The starting design is an antibody Fv set against a YecR-like lipoprotein from Alphaproteobacteria, covering several strands and neighbouring loops.

Target sequence: MRRKSTIFFVLSVGMLAACAQPVSKTPLPVDGSRADGSVVLAFQHNPQIEIPQVDWDAAQRNALSRCNAWGYRNANPFEGVQTTCQAANGYGCLQATTARTYQCTN

Starting design: VH: EVTLKESGPALVKPTQTLTLTCTFSGFSLSGLPSVDGWIRQPPGKALEWLANILWDRKKYYNPSLKNRLTISKDTSKNQVVLTMTNMDPVDTATYYCARGPGSRYAVWGQGTMVTVSS VL: DIQMTQSPSSLSASVGDRVTITCLASEDGENSAAWYQQKPGKAPKLLIYARYILQSGVPSRFSGSGSGTDYTLTISSLQPEDFATYYCQQTEDKAMTFGGGTKVEIK

Predicted starting complex, target first:
């Protein structure tokens, strides 16, 4: 008798197309002020299709690199991470921005 | 949650010195660097920036008012103080203190109205 | 010092209208742009920072854009609670500069 195992694979593929997928995100500098030593790092994603896997260690290194270039020795995150919706449809947010401000210090 | 409150006289006579105090409350203030500023608004007019004091205590003033302004910070009292000398009726305004990281003011006090008249 | 020219100085619009407010800086630079809303008798409220990032709790009908010397605030569908005066702000080196404001009146 022939085995018909292909039916279960087809159903699995269909279900995956409906699910949000993990996506790597690295926050990058989008704003800064040398005079007061502040840096804003941010990334964007579509919450309906993406689950952000955020590399906050790289974000810390990026913030520190900016602070070092300005003559500061440290970078400290200011407040918590903020996520705001930039665009939405009837199902919810289509484009979200996640941002964190870092303060350069000595 | 950080809150700010301005305090000082509601009425000042011409030529007197105005002293305003901004008192911070909330637990996100301690040890966190920020920029603290003063902004005024004459009735029916635009916002006018007055001064900033940074976390490292560097001070910056509106160039047109620099000779009349002094800003200072007392971290033990959670206070920022603005002094403005030689007050004139044109200085009648609502005075705000505000706080934020870097180049923006994320938190504002409710403002205090200061009237300068005889 | 950066001078900020904000336009229009006032406007009237209907609920549901798209409203655009512009702010022109006198100098080209990598300046941060922020936008504030102020309702009568209240302190200003931060809406947008870093040219386009919405402050927490701000509705997505507000958006910011621009670069160099030209910045815009857009309200995609004006609501009754959006009756307010709007200010742009930039930082030049160590000083803050506000625009002259735009009063938005609901018809």
């Amino acid at each position: 008798m022939r085995r018909k195992s292909t039916i279960f694979f087809v159903l699995s593929v269909g279900m995956l197309a409906a699910c949000a997928q993990p996506v790597s995100k690295t926050p990058l500098p989008v704003d800064g002020s040398r005079a007061d030593g502040s840096v804003v790092l941010a990334f964007q994603h579509n919450p309906q299709i993406e689950i952000p896997q955020v590399d906050w260690d790289a974000a810390q290194r990026n913030a520190l690199s900016r602070c070092n270039a300005w003559g500061y020795r440290n970078a400290n995150p200011f407040e918590g991470v903020q996520t705001t919706c930039q665009a939405a449809n009837g199902y919810g947010c289509l484009q979200a921005t996640t941002a964190r401000t870092y303060q350069c210090t000595n | 949650e950080v809150t700010l409150k301005e305090s000082g006289p509601a009425l000042v006579k011409p030529t007197q010195t105005l002293t305003l105090t901004c008192t911070f409350s909330g637990f996100s203030l301690s040890g966190l660097p920020s920029v603290d500023g003063w902004i005024r608004q004459p009735p029916g007019k635009a916002l006018e920036w007055l001064a900033n004091i940074l976390w490292d205590r560097k001070k910056y003033y509106n160039p047109s008012l620099k000779n009349r302004l002094t800003i200072s910070k007392d971290t033990s009292k959670n206070q920022v103080v603005l002094t403005m000398t030689n007050m004139d009726p044109v200085d009648t305004a609502t005075y705000y203190c505000a706080r934020g990281p870097g180049s923006r003011y994320a938190v504002w006090g409710q403002g205090t109205m200061v009237t300068v008249s005889s | 010092d950066i001078q900020m020219t904000q336009s229009p100085s006032s406007l009237s619009a209907s609920v549901g209208d798209r409203v655009t407010i512009t702010c022109l800086a006198s100098e080209d630079g990598e300046n941060s742009a922020a936008w504030y809303q102020q309702k009568p008798g209240k302190a200003p409220k931060l809406l947008i920072y870093a040219r386009y990032i919405l402050q927490s709790g701000v509705p997505s009908r507000f958006s910011g854009s621009g670069s160099g010397t030209d910045y815009t605030l857009t309200i995609s569908s004006l609501q009754p609670e959006d009756f307010a005066t709007y200010y742009c702000q930039q930082t030049e080196d160590k000083a803050m500069t506000f625009g002259g404001g735009t009063k938005v009146e609901i018809k």

All structures and binding effects here are computed predictions, so experiments might show something different. Numbering is sequential along each chain.

Heavy-chain Val35, Leu54, Trp55 and Gly102 gather around target Asp36, in a loop, while heavy-chain Pro33 and Trp55 rest on target Gln103 and Thr105. Light-chain CDR-L2 lies across the strands, reaching target Val30, Asp31, Thr84 and Thr97. This is the first working design, and each candidate is built on the best design so far.

The first candidate changes heavy-chain glycine 102 to lysine and arginine 104 to histidine, and is predicted to bind far worse. These CDR-H3 residues originally hydrogen-bond to target Asp36 and Thr101, respectively. The variant cannot be placed reliably, so its contacts are unknown.

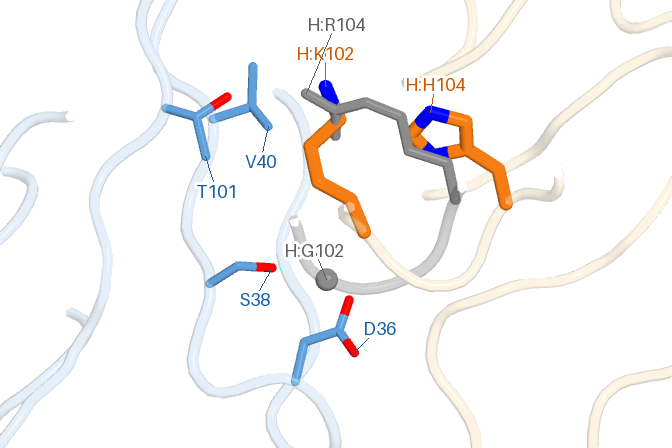
Heavy-chain glycine 102 to lysine and arginine 104 to histidine near target Asp36 and Thr101, with old side chains gray, new ones orange and target residues blue. Here and below, any dashes link polar atoms that lie close in one sampled model; the text follows the consensus of the predictions, so the two can differ.

With heavy-chain proline 33 to methionine and light-chain glutamate 92 to tyrosine, the modelled complex appears more stable. In CDR-H1, the longer, flexible methionine leaves target Thr105, keeps Gln103 and reaches Asn76 and Phe78. In CDR-L3, where glutamate had no lasting contact, tyrosine lies against target Gly32 and Arg34 and pairs backbones with Arg34 and Ala35. Either edit could be responsible, and both are kept.

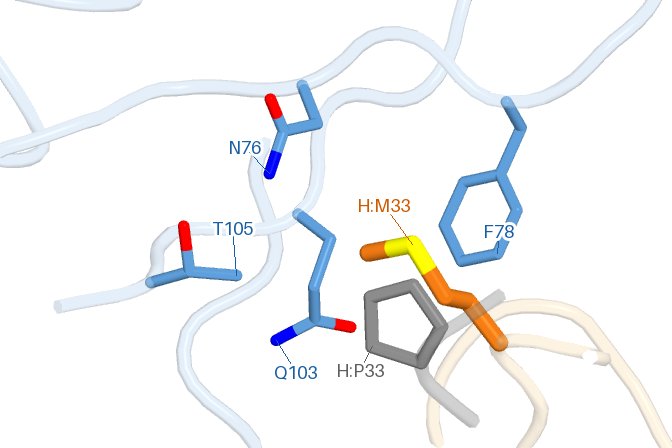
Heavy-chain proline 33 to methionine, with target Asn76, Phe78, Gln103 and Thr105.

Between the working design and a candidate changing light-chain glutamate 30 to tyrosine and threonine 91 to leucine, the better predicted binder is the working design. A salt bridge to target Arg66 and a backbone hydrogen bond to Ser33 give way to packing on Ser33 and Asp36. Leucine may be a poor neighbour for that charged aspartate.

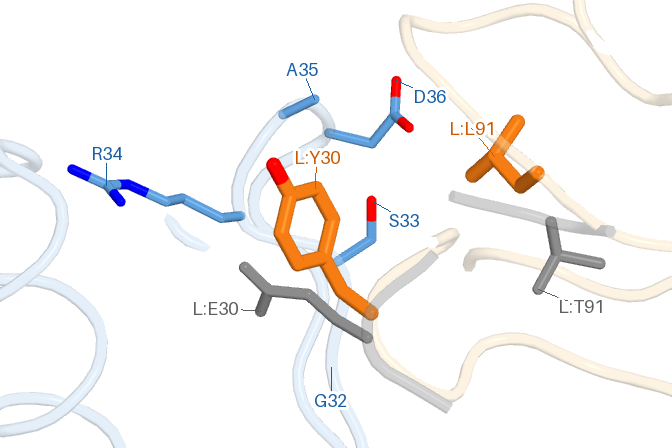
Light-chain glutamate 30 to tyrosine and threonine 91 to leucine near target Ser33 and Asp36, with the old binder laid onto the new pose.

Changing heavy-chain serine 103 to arginine and light-chain alanine 50 to arginine makes predicted binding far worse. The serine hydrogen-bonds to target Asp36 and the alanine sits against Asp31. Arginines may be too bulky there, though no dependable pose emerges to confirm it.

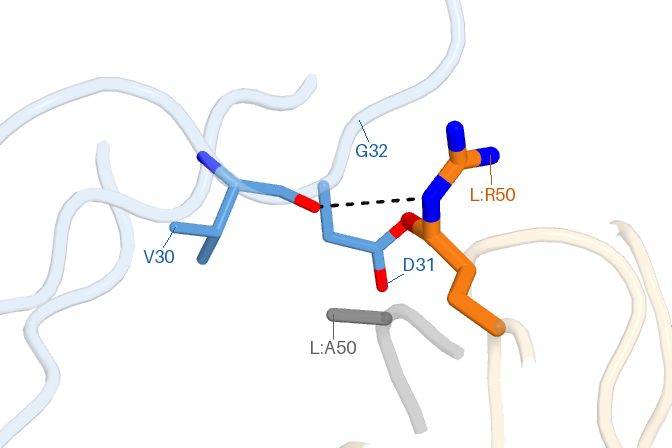
Light-chain alanine 50 to arginine, with target Val30, Asp31 and Gly32.

Carrying light-chain glutamate 30 to aspartate, tyrosine 52 to valine and lysine 94 to valine, the modelled complex appears far less stable. The original residues meet target Arg66, Val30 and Ala35, respectively. Each replacement is shorter and might fall short of its partner, but the new arrangement is uncertain.

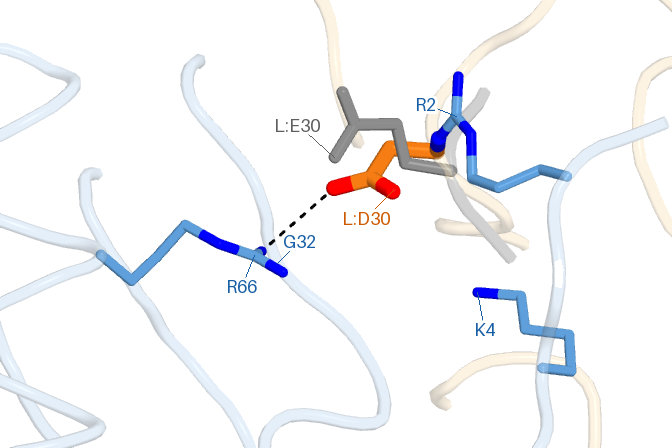
Light-chain glutamate 30 to aspartate, with target Gly32 and Arg66.

Against a candidate with light-chain tyrosine 49 to valine and isoleucine 53 to leucine, the working design is predicted to bind far better. The framework tyrosine leans on target Val40 and hydrogen-bonds to Gln82, whereas valine only grazes Asp31. Leucine preserves the contact with target Thr97, so suspicion falls mainly on losing the tyrosine.

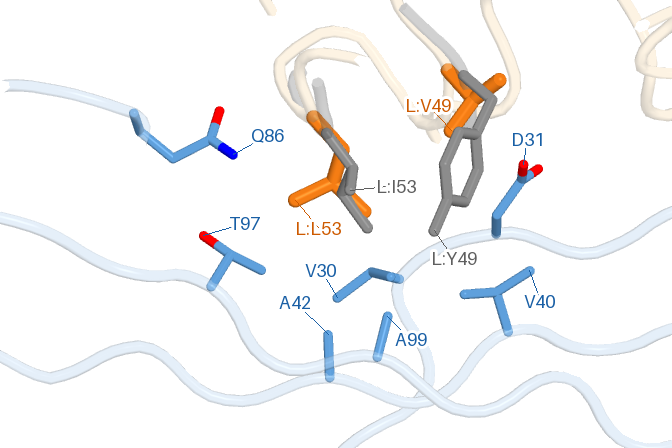
Light-chain tyrosine 49 to valine and isoleucine 53 to leucine, with target Asp31, Val40 and Thr97.

The next candidate combines heavy-chain valine 35 to isoleucine and tyrosine 60 to arginine with light-chain threonine 91 to lysine, and is predicted to bind better. The arginine in CDR-H2 and the lysine in CDR-L3 each form a salt bridge with target Asp36, while isoleucine maintains the packing there. Arginine also retains the tyrosine's hydrogen bond to the target Ala35 backbone. Charge pairing plausibly outweighs the contacts that light-chain Tyr92 gives up, and all three edits join the working design.

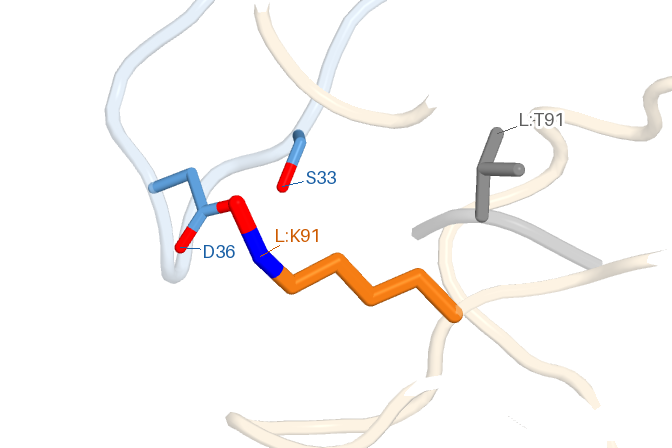
Light-chain threonine 91 to lysine, with target Ser33 and Asp36.

With heavy-chain glycine 102 to lysine, plus light-chain alanine 50 to glutamate and leucine 54 to tyrosine, the computed complex appears far less stable. No trustworthy pose results. Glutamate could repel target Asp31, lysine could crowd the space near Asp36, and tyrosine could disturb the leucine's backbone bonds to Gln82, Thr84 and Gln86.

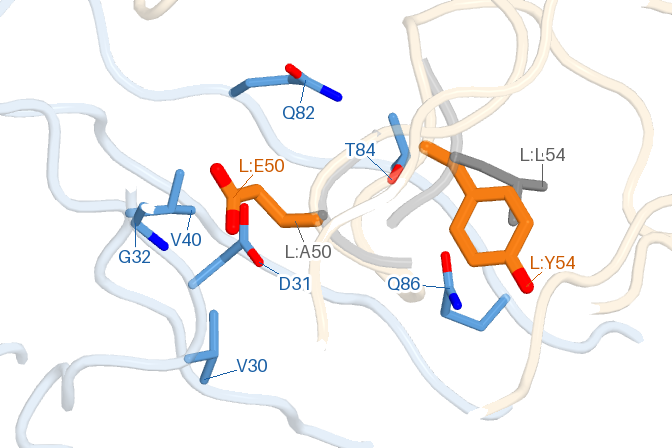
Light-chain alanine 50 to glutamate and leucine 54 to tyrosine near target Asp31, Thr84 and Gln86, with the variant laid onto the earlier pose.

Compared with a candidate bearing heavy-chain isoleucine 35 to threonine, plus light-chain serine 32 to tyrosine and leucine 54 to threonine, the working design is the better predicted binder. Heavy-chain Thr35 lets go of target Asp36, and light-chain Tyr32 trades a hydrogen bond to Asp31 for packing. Light-chain Thr54 still bonds to target Thr84 and Gln86, but no longer to Gln82.

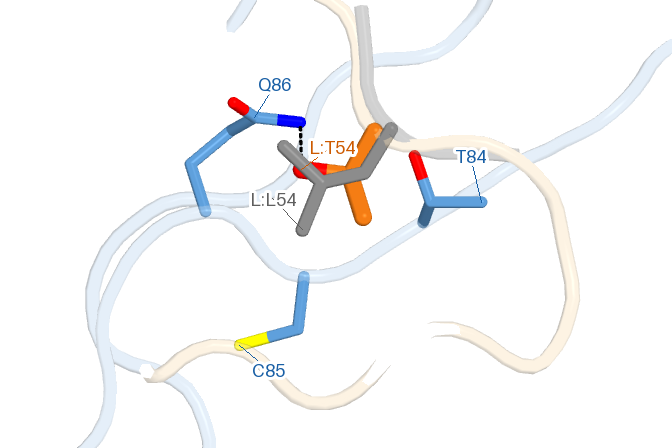
Light-chain leucine 54 to threonine, with target Thr84, Cys85 and Gln86.

Editing heavy-chain leucine 29 to tyrosine leaves predicted binding about the same. Neither side chain at this CDR-H1 position steadily touches the target, which probably explains the indifference despite some contact shifts elsewhere. Leucine stays.

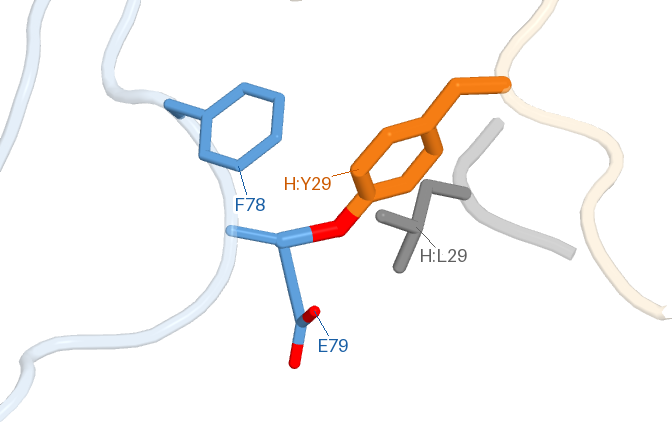
Heavy-chain leucine 29 to tyrosine near target Phe78 and Glu79, with the old binder laid onto the new pose.

Carrying heavy-chain methionine 33 to tryptophan alone, the modelled complex appears more stable. Its target partners remain Asn76, Phe78, Gln103 and Thr105, so their identity does not explain the gain. The broad, rigid indole probably covers the same patch more fully and suits the aromatic phenylalanine. The working design takes the tryptophan.

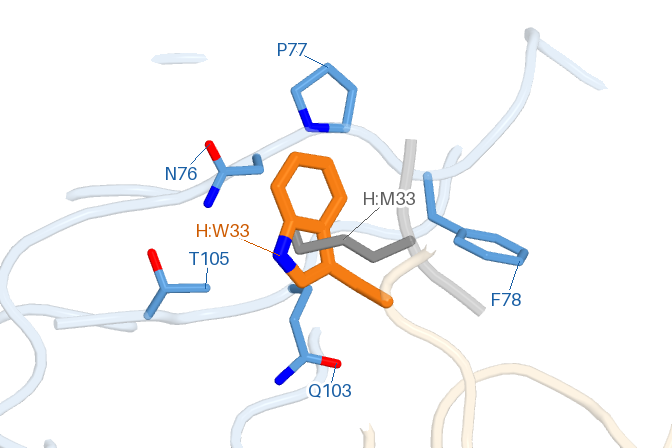
Heavy-chain methionine 33 to tryptophan, with target Asn76, Phe78, Gln103 and Thr105.

Of the working design and a candidate changing heavy-chain tryptophan 55 to threonine, the former is expected to bind better. This CDR-H2 tryptophan spans target Gln103 and Thr105, while the small threonine holds no steady contact. Heavy-chain Ile35 and Leu54 also slip off target Asp36, suggesting that the ring helps seat its neighbours.

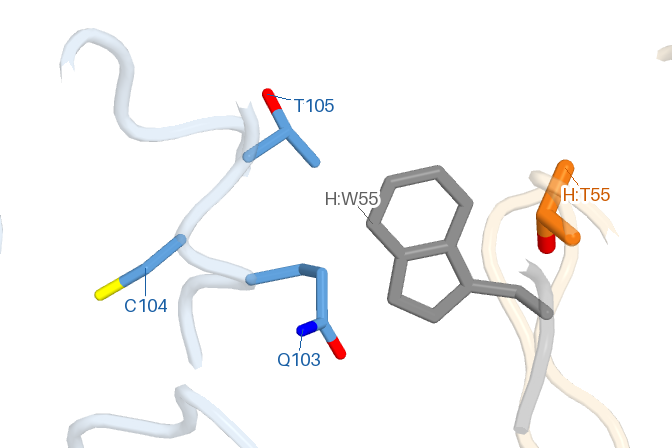
Heavy-chain tryptophan 55 to threonine, with target Gln103, Cys104 and Thr105.

Changing heavy-chain isoleucine 35 to valine and light-chain lysine 91 to threonine, their starting identities, worsens predicted binding. Valine only brushes target Asp36, and neutral threonine cannot replace the lysine's salt bridge. Heavy-chain Arg60 loses its own bridge too, so the residues around the aspartate seem to work together.

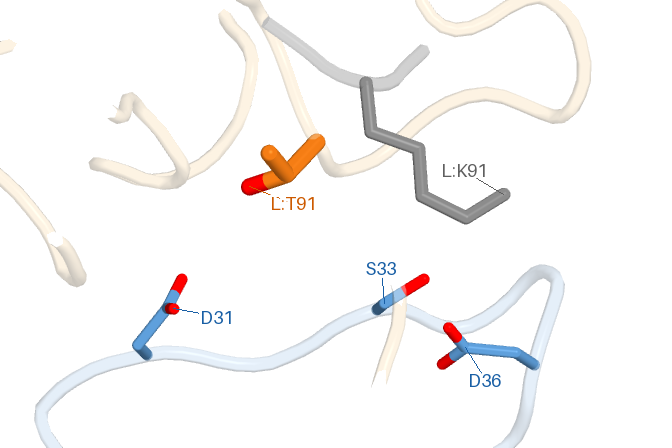
Light-chain lysine 91 to threonine, with target Asp31, Ser33 and Asp36.

With light-chain tyrosine 49 to isoleucine as the sole edit, the computed complex appears far less stable. Isoleucine cannot supply the side-chain hydrogen bond to target Gln82 and scarcely reaches Asp31 and Val40. Hydrogen bonds from other residues to target Val30, Gln86 and Thr101 also vanish, as though the tyrosine supports the wider interface.

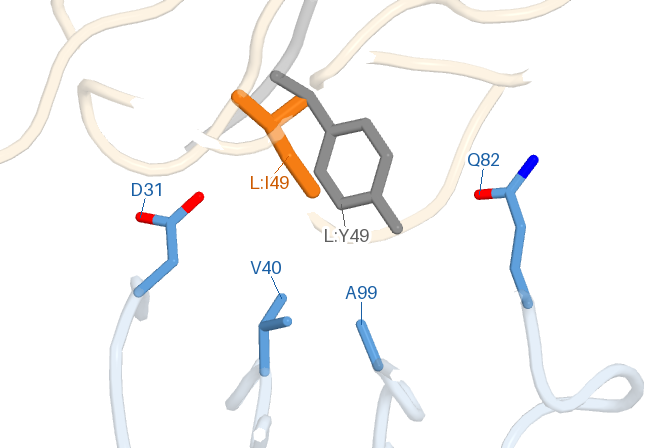
Light-chain tyrosine 49 to isoleucine, with target Asp31, Val40 and Gln82.

Set beside a candidate with light-chain tyrosine 49 to leucine and alanine 50 to arginine, the working design is by far the better predicted binder. The edits remove the hydroxyl that bonds to target Gln82 and add bulk beside Asp31. Arginine could in principle pair with that aspartate, but no reliable pose shows it doing so.

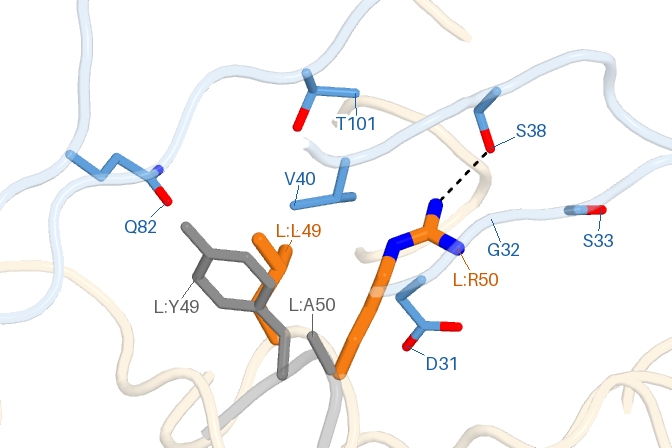
Light-chain tyrosine 49 to leucine and alanine 50 to arginine, with target Asp31, Val40 and Gln82.

For light-chain arginine 51 to leucine and tyrosine 52 to leucine, predicted binding is far worse. CDR-L2 loses the arginine's hydrogen bond to the target Val30 backbone and the tyrosine's backbone bond to Gln86. The leucines make little or no contact, suggesting that hydrophobic bulk cannot stand in for these polar links.

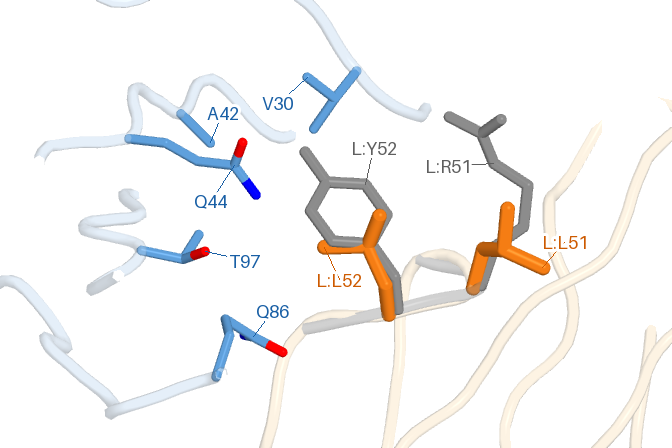
Light-chain arginine 51 to leucine and tyrosine 52 to leucine, with target Val30 and Gln86.

Carrying heavy-chain leucine 54 to arginine, the modelled complex appears about as stable as the working design. Packing on target Asp36 is exchanged for hydrogen bonds to Tyr72 and the Ala35 backbone. Heavy-chain Arg60 loses its bond to that same backbone, so gains and losses may cancel. The edit is not kept.

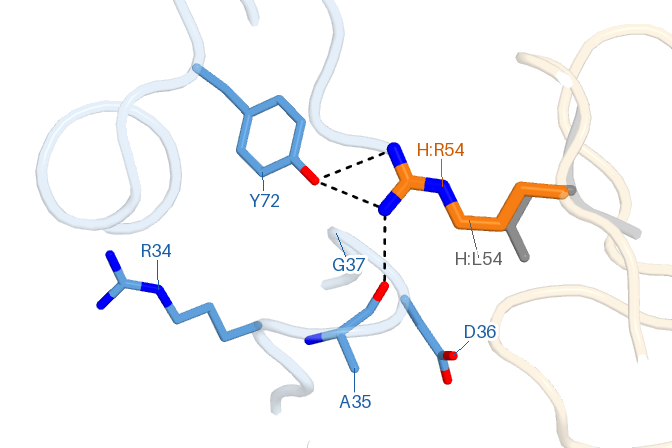
Heavy-chain leucine 54 to arginine, with target Ala35, Asp36 and Tyr72.

Between the working design and a candidate with heavy-chain tryptophan 55 to arginine and arginine 60 to lysine, plus light-chain tyrosine 49 to phenylalanine, predicted binding strongly favors the working design. Heavy-chain Lys60 preserves the links to target Ala35 and Asp36, but heavy-chain Arg55 leaves Gln103 and Thr105. Phenylalanine touches target Gln82 and Ala99 without a hydroxyl to bond. The tryptophan and tyrosine replacements are the likelier causes, though their shares cannot be separated.

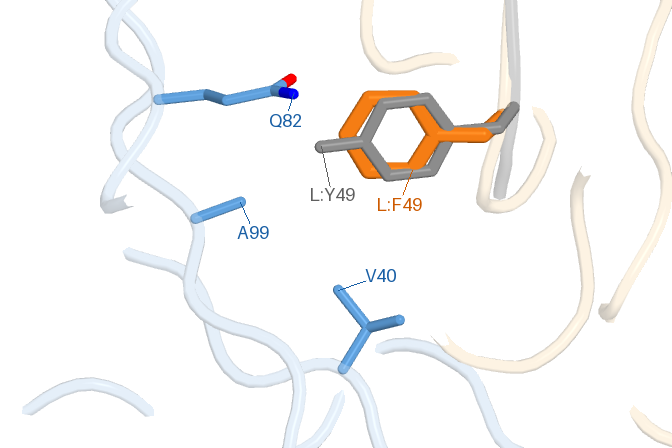
Light-chain tyrosine 49 to phenylalanine, with target Val40, Gln82 and Ala99.

The best design overall carries heavy-chain Trp33, Ile35 and Arg60 with light-chain Lys91 and Tyr92. It is predicted to bind far better than the start, through a confidently modelled interface.

Final design: VH: EVTLKESGPALVKPTQTLTLTCTFSGFSLSGLWSIDGWIRQPPGKALEWLANILWDRKKRYNPSLKNRLTISKDTSKNQVVLTMTNMDPVDTATYYCARGPGSRYAVWGQGTMVTVSS VL: DIQMTQSPSSLSASVGDRVTITCLASEDGENSAAWYQQKPGKAPKLLIYARYILQSGVPSRFSGSGSGTDYTLTISSLQPEDFATYYCQQKYDKAMTFGGGTKVEIK

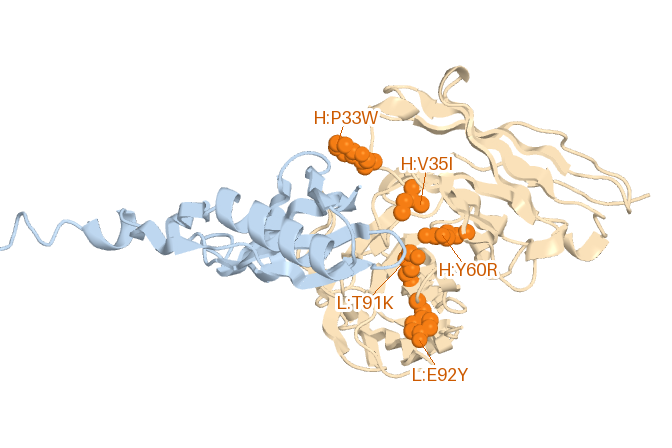
The whole final complex, with the target pale blue, the binder pale orange and side chains that differ from the start as orange spheres.

For this target, the predictions favor large aromatic side chains at heavy-chain positions 33 and 55, covering the patch formed by target Asn76, Phe78, Gln103 and Thr105. Around target Asp36 they favor positive charges at heavy-chain 60 and light-chain 91, with aliphatic packing from heavy-chain 35. Light-chain Tyr92 has no separately established benefit, while heavy-chain 29 and 54 each tolerate the one replacement tried.

Across the strands, the predictions favor keeping light-chain Tyr49 for target Gln82, a small residue at light-chain 50 beside Asp31, and the hydrogen bonds of light-chain Ser32, Arg51, Tyr52 and the Leu54 backbone. They disfavor an aliphatic replacement for light-chain Tyr49 and a small one for heavy-chain Trp55. On the less certain evidence of combined edits, they also argue against larger, charged side chains at light-chain 50 or heavy-chain 102 and 103, even where an opposite charge on the target lies close by.